# A nanobody against polyvinylalcohol dehydrogenase

The target is a bacterial polyvinylalcohol dehydrogenase, possibly just one domain of it. The site is a patch of strands bearing aromatic and aliphatic side chains, bordered by largely polar loops. The binder is a 119-residue nanobody, numbered sequentially along its chain.

Target sequence: MVSHHGGYIIHDGHIYGNHNNGWACLKLDSGEVMWSEKGVGKGSLCYADGMLYTFSEKGGKVGLVTATPDRFEMNGEFSVQGSAQSWAHPVVTGGRLYLRYADNLYCYDVKAH

Starting nanobody: EVQLVESGGGVVQPGGSLRLSCAASGSIDGDIFKAWYRQAPGKQRELVALIFDSGGILSADSVKGRFTISRVNAKDTVYLQMNSLRPEDTALYYCYMFGDYDDELYGYWGQGTLVTVSS

Modelled complex:
Amino acid sequence: MVSHHGGYIIHDGHIYGNHNNGWACLKLDSGEVMWSEKGVGKGSLCYADGMLYTFSEKGGKVGLVTATPDRFEMNGEFSVQGSAQSWAHPVVTGGRLYLRYADNLYCYDVKAH
Amino acid sequence: EVQLVESGGGVVQPGGSLRLSCAASGSIDGDIFKAWYRQAPGKQRELVALIFDSGGILSADSVKGRFTISRVNAKDTVYLQMNSLRPEDTALYYCYMFGDYDDELYGYWGQGTLVTVSS
Repeated sequence: MVSHHGGYIIHDGHIYGNHNNGWACLKLDSGEVMWSEKGVGKGSLCYADGMLYTFSEKGGKVGLVTATPDRFEMNGEFSVQGSAQSWAHPVVTGGRLYLRYADNLYCYDVKAH
Repeated sequence: EVQLVESGGGVVQPGGSLRLSCAASGSIDGDIFKAWYRQAPGKQRELVALIFDSGGILSADSVKGRFTISRVNAKDTVYLQMNSLRPEDTALYYCYMFGDYDDELYGYWGQGTLVTVSS
């Protein structure tokens, strides 16, 4: 079960989200930090099919992080095209990544990975 | 060094209400979430409710519709409004504030405030 709460997600008893220096996973029922890593840098995040799609607030980078409390495991990194820094909340559904920038909606197919 | 002080616990009859408060002893900037946990005698500590710095709220199923977590505009205070209290809500209630303080991830725990629900 996954739920989103203002830039954090809850999955399988753990909280995933960003902090000033990157990304972290905490055990929900105890508050214990399971891992904390810089990754692509802080920003926004969404979840799909066991993967966290972490979006840097600077530079348009996306890091693919396994949704597990065991360790920080980045499976890939790519850049999305864009010169401005007005990225809206990304959404992943049906195997597609949706990004909103200004008045445009961009859609990327992420099932091929 | 930050210390959390809870207040508002006490003895109340079933169906009654209490409001718990928690204040930090200093400025806490960089919090990610604030929460209330509870521990009943002989049981493990459990999450009651959590509020993110963005305003997102999570509550345990056992308290949904009865307990409300909130905060004031100041970042150092969190509340738990407890309505329709039941004997099974009897527990020591702990305040917890988690954040990125001085570039370190850290959680602060209060000492707890006792809530007893009995006729």

All structures and binding effects described here are computed, not measured. Each design is built from and compared with the best one so far, called the parent. Mutations are always in the binder.

## CDR2 and the strand face

Design 1. What does F52->L/D100->E do?

Prediction: The pair is predicted to weaken binding. In the parent, CDR2's F52 rests against target H5, Y8 and I15, while CDR3's D100 hydrogen-bonds to target H19 and the N20 backbone. Leucine removes a ring and glutamate lengthens the acid's reach. The variant cannot be placed reliably, and the two effects are not separable here. The parent stays.

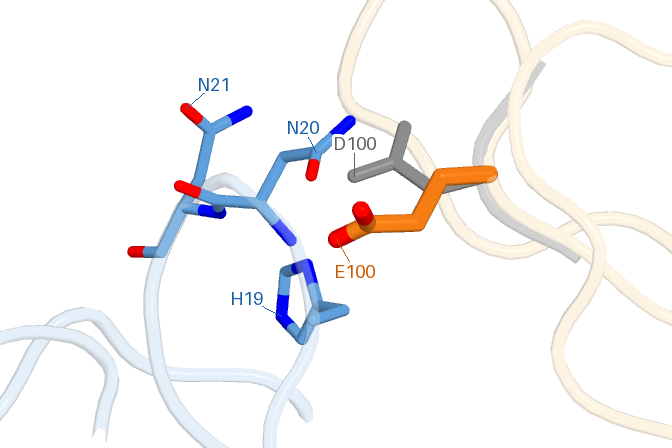
D100->E laid onto the parent's pose near target H19, N20 and N21, with the old side chain gray, the new one orange and target residues blue. The close-ups each come from a single predicted structure, whose polar contacts are dashed; the text follows the consensus of the predictions, so the two can differ.

Design 2. How does F52->L fare alone?

Prediction: Predicted affinity is lower, again without a dependable pose, and the mutation is dropped. Leucine is still hydrophobic, so the patch of target H5, Y8 and I15 probably needs phenylalanine's broad, flat surface as well.

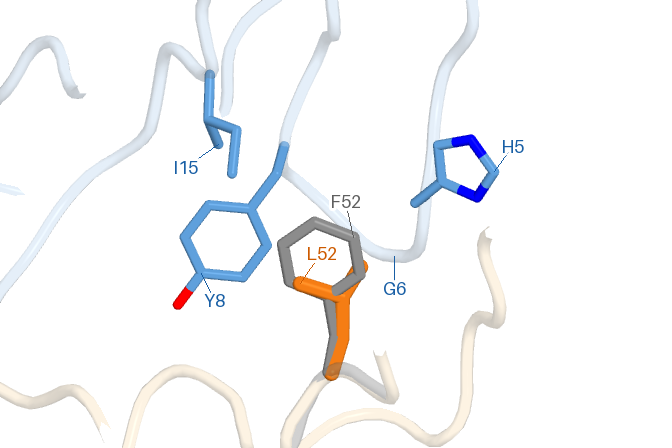
F52->L laid onto the parent's pose beside target H5, Y8 and I15.

Design 3. What follows from F52->Q/D53->W?

Prediction: The modelled interaction gets weaker, so neither is kept. Glutamine puts a polar amide where the ring meets target Y8 and I15, and tryptophan replaces a CDR2 aspartate with no stable contact. No trustworthy pose emerges, but a ring next door evidently does not rescue this variant.

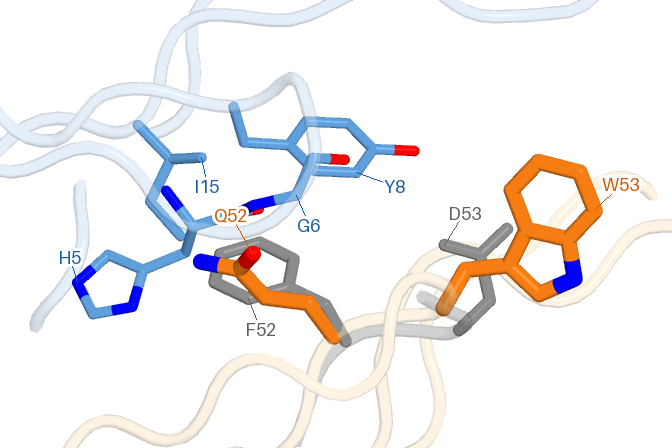
F52->Q/D53->W laid onto the parent's pose near target H5, Y8 and I15.

Design 4. What is the effect of I32->V/D103->E?

Prediction: Predicted affinity is essentially unchanged, and the parent stays. In CDR1, valine touches target Y8 just as isoleucine does. In CDR3, D103 only grazes target N21, whereas E103 hydrogen-bonds to it through its own backbone. Both swaps preserve the side chain's chemistry, which may be why they matter little.

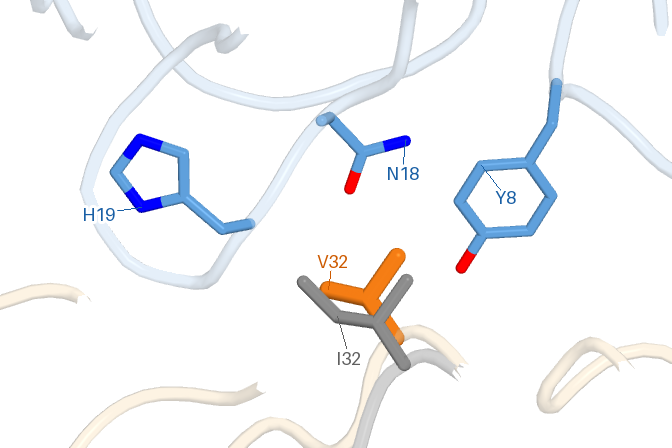
I32->V beside target Y8, N18 and H19.

Design 5. How does F52->L/D53->N compare?

Prediction: It is inferior by the score and is discarded. Asparagine removes the charge from D53, which has no lasting partner, while leucine again takes away the ring facing target H5, Y8 and I15. The pose is uncertain, and F52->L alone could account for the result.

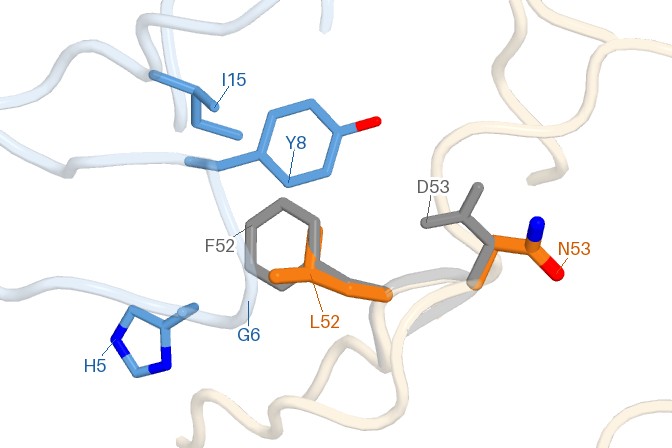
F52->L/D53->N laid onto the parent's pose near target H5, Y8 and I15.

## The CDRs around target Y8 and H19

Design 6. What happens with I32->H/S54->N?

Prediction: Predicted affinity increases, and this becomes the parent. Where I32 simply leans on target Y8, histidine hydrogen-bonds to it and also reaches target H19. In CDR2, S54 only brushes target H5 and G6, but the longer asparagine bonds to the H5 backbone. Binder D53 gains a hydrogen bond to Y8 too. Polar partners seem to suit this part of the site, though neither mutation can be credited alone.

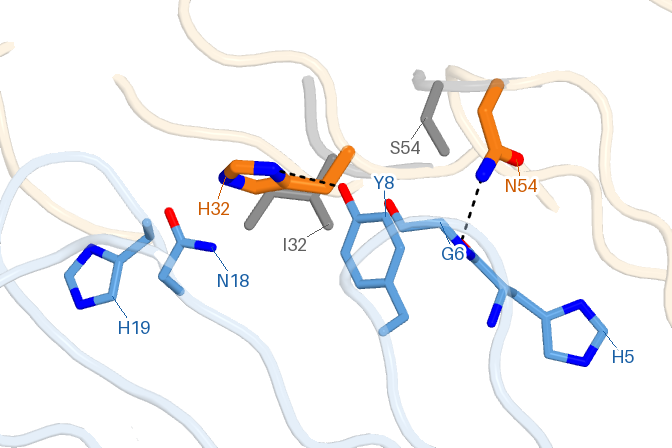
I32->H/S54->N with target H5, G6, Y8, N18 and H19.

Design 7. What does D102->G do?

Prediction: The modelled interaction stays about as strong, so the parent stands. D102 in CDR3 has no steady partner, and glycine merely skims target N20, while binder D100 loses some contact with target H19. The aspartate at 102 appears to contribute little.

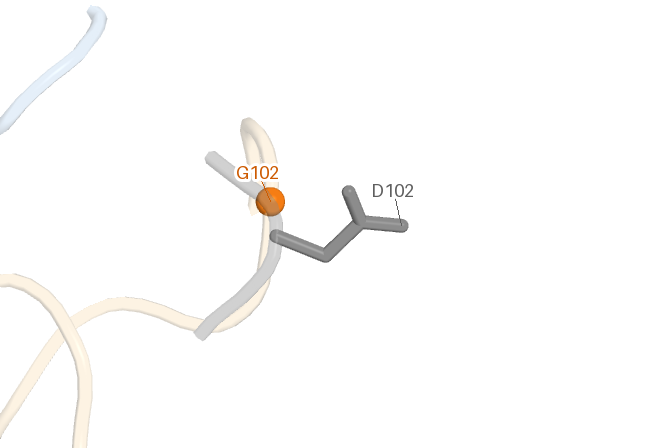
D102->G, with no target residue near enough to be drawn.

Design 8. What comes of L50->K/D53->V?

Prediction: The pair is predicted to weaken binding greatly and is dropped. L50 in CDR2 lies lightly against target I15 and L28, a greasy setting for a charged lysine. Valine cannot make D53's hydrogen bond to target Y8. Either could be costly, and no reliable pose is available to tell them apart.

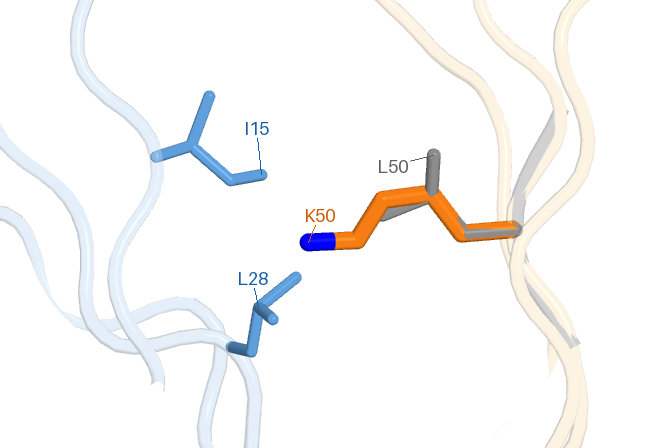
L50->K laid onto the parent's pose near target I15 and L28.

Design 9. How does L58->Y/D100->S fare?

Prediction: The modelled interaction gets stronger, making this the new parent. In CDR2, tyrosine covers target I10 and L28 as leucine does, perhaps more fully with its larger ring. Serine gives up D100's hydrogen bonds to target H19 and N20 and keeps only a faint touch, so those bonds are not indispensable. Elsewhere, binder N54 meets target Y8 and binder D103 bonds to target N21. Each mutation's share is unknown.

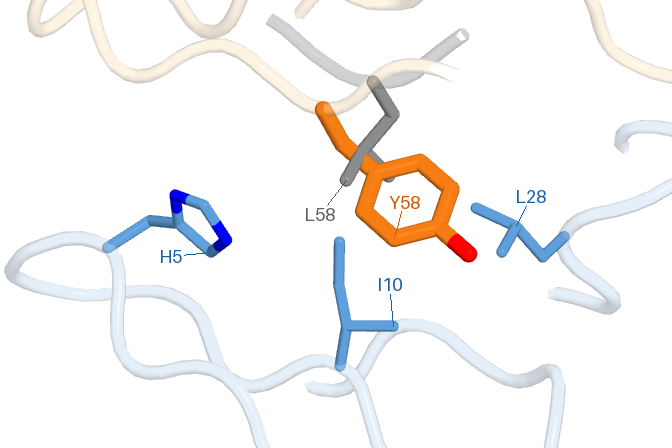
L58->Y beside target H5, I10 and L28.

Design 10. What is the effect of F33->I/D102->G?

Prediction: Predicted affinity decreases, and the parent is retained. F33 in CDR1 sits on target I15 and L26, whereas isoleucine contacts H19 instead. Glycine loses D102's slight touch on target N20 and N21. The binder shifts, separating its H32 from target H19 and its F52 from H5, and breaking the bond from its D53 to Y8. Since D102->G is neutral in design 7, the missing ring is the likelier cause.

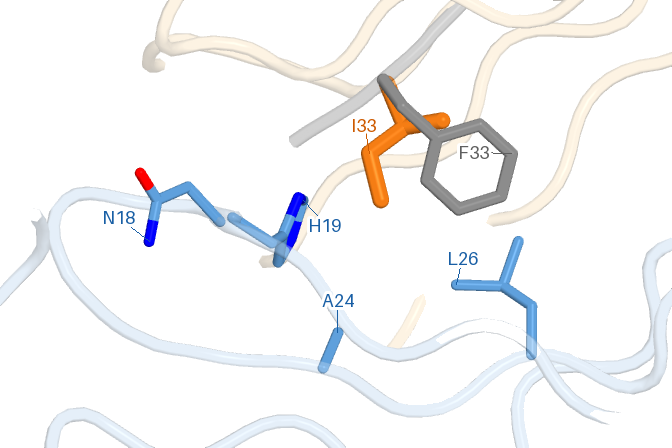
F33->I near target N18, H19, A24 and L26, with the old binder laid onto the new pose.

## CDR3 and the target's loops

Design 11. What follows from D102->G/G107->V?

Prediction: The pair is predicted to strengthen binding, and both mutations are carried forward. Position 102 still only grazes the target, now at N20 alone. Valine adds a light touch on target G31 and V33, where G107 has no steady contact. Binder H32 gains a bond from its backbone to target Y8 and binder S100 settles against N20, while binder L105 leaves V33. Design 7 points toward valine as the source, perhaps through shaping the loop, but it is never tested alone.

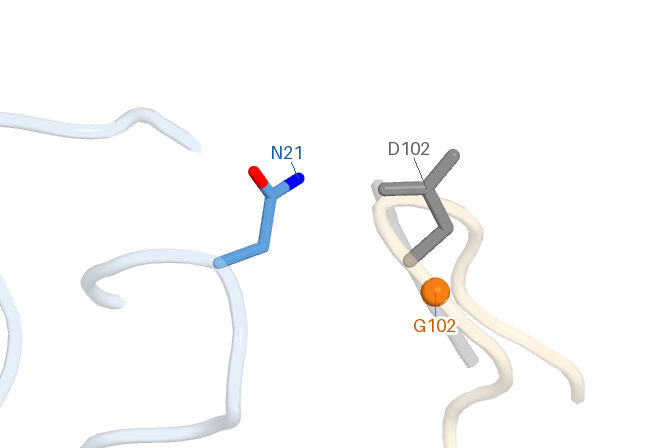
D102->G near target N21.

Design 12. What does L105->V do?

Prediction: Predicted affinity is higher, and this is the next parent. Both side chains rest against target H19, so the local contact does not explain the gain. Binder F98 now reaches target A24, suggesting that the shorter valine lets CDR3 sit closer.

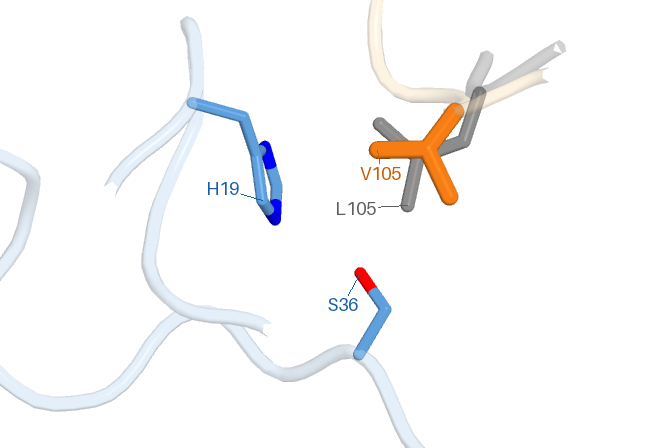
L105->V beside target H19 and S36.

Design 13. How does Y96->N compare?

Prediction: The modelled interaction gets much weaker, and tyrosine stays. At the base of CDR3, Y96 lies against target G31 and hydrogen-bonds to its backbone. Asparagine can also donate a hydrogen bond, but probably lacks the reach and surface to do this job. The variant has no dependable pose.

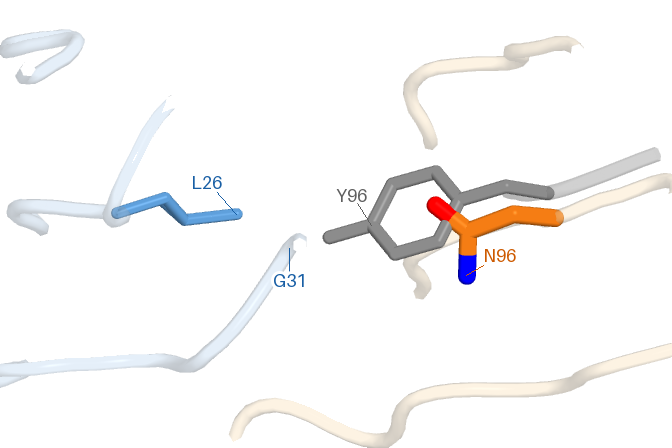
Y96->N near target L26 and G31.

## The rim and center of the interface

Design 14. What happens with G56->H/D103->S?

Prediction: It is about level by the score, so the parent stays. In CDR2, histidine turns G56's glancing contact with target H5 into a fuller one, while serine loosens D103's contact with target N21. The changes may cancel, or both positions may matter little.

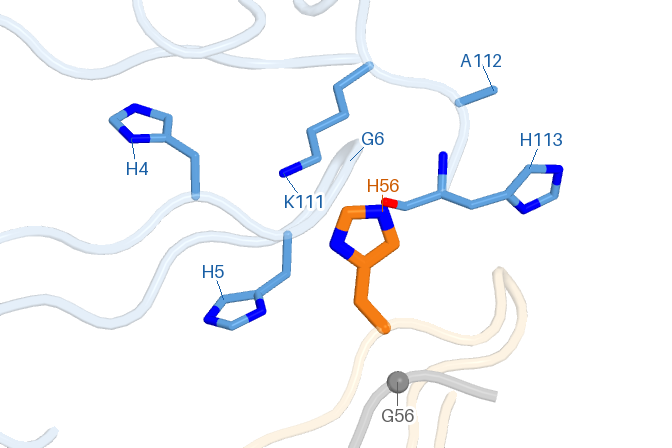
G56->H near target H4, H5, G6 and H113.

Design 15. What comes of H32->W/L50->V?

Prediction: Predicted affinity is far lower, and both are dropped. H32 bonds through its backbone to target Y8 and touches H19 and N20. Tryptophan instead spreads across target Y8, I15, G17, N18, A24 and L26, bonding to the N18 backbone. Valine loses L50's light touch on target I15 and L28. Meanwhile, binder F52 parts from target H5 and I10, and binder D53 no longer rests on Y8. The bulky ring may crowd out CDR2, though valine could share the blame. Broader contact at one position need not help the whole.

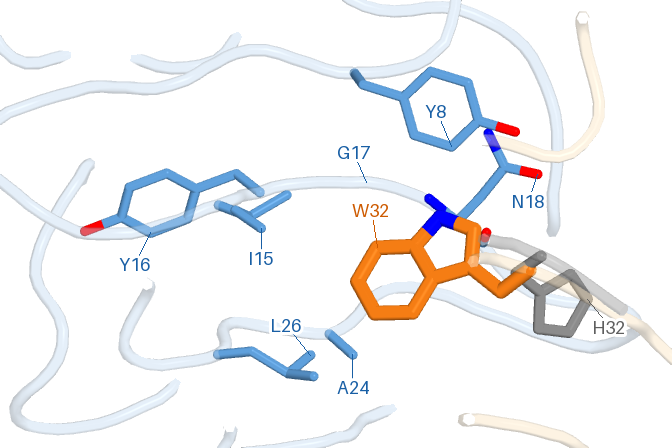
H32->W among target Y8, I15, G17, N18, A24 and L26.

Design 16. What is the effect of D53->S/F98->G?

Prediction: Predicted affinity decreases sharply, and the parent stays. F98 in CDR3 covers target A24, L26 and V33, while glycine scarcely reaches H19 and V33. Serine trades D53's bond to target Y8 for one to the N18 backbone. The binder moves and makes new contacts around target G17 to H19, but its H32 loses Y8, H19 and N20. Uncovering the hydrophobic patch is a plausible cause, although neither mutation is isolated.

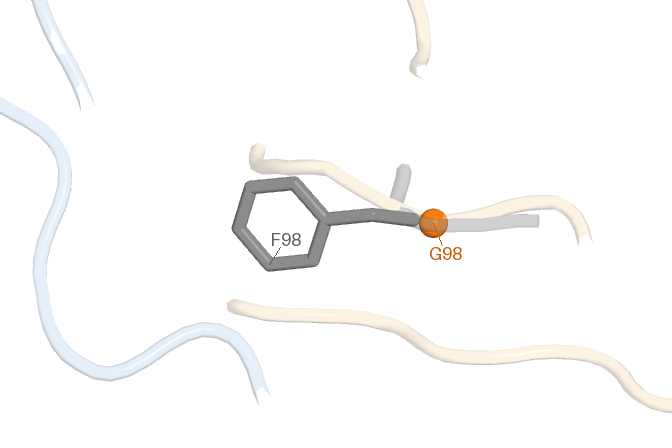
F98->G with the old binder laid onto the new pose and no target residue near enough to be drawn.

## The assembled interface

Design 12 is the best overall, with a confidently modelled interface and far higher predicted affinity than the start. It carries I32->H/S54->N/L58->Y/D100->S/D102->G/L105->V/G107->V.

Final nanobody: EVQLVESGGGVVQPGGSLRLSCAASGSIDGDHFKAWYRQAPGKQRELVALIFDNGGIYSADSVKGRFTISRVNAKDTVYLQMNSLRPEDTALYYCYMFGSYGDEVYVYWGQGTLVTVSS

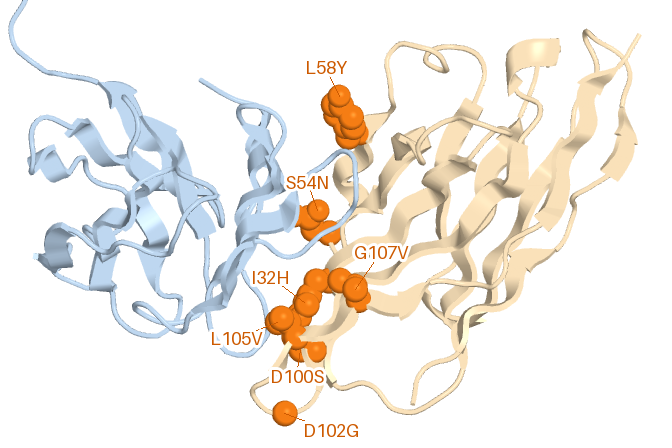
The final complex, with the target pale blue, the binder pale orange and side chains that differ from the start as orange spheres.

The predictions favor aromatic side chains over the target's hydrophobic face: binder F52 on H5, Y8, I10 and I15, F33 on I15 and L26, F98 on A24, L26 and V33, and Y58 on I10 and L28. Binder Y96 supplies both a ring and a hydrogen bond at target G31. The evidence is most direct for F52 and Y96, each replaced alone. Framework Y37, bonded to the backbone of target L28 and G31, and L47, against L28, are never varied.

Around target H5, Y8 and H19, the predictions favor moderately sized polar residues, namely binder H32, D53 and N54. Along CDR3 they favor compact ones: valine at 105 and, as parts of paired changes, serine at 100, glycine at 102 and valine at 107. Positions 56 and 103 appear tolerant.

They disfavor removing the rings at 33, 52, 96 or 98. With less certainty, because these mutations come in pairs, they also disfavor tryptophan at 32, charging or shortening L50, and giving up D53's bond to target Y8.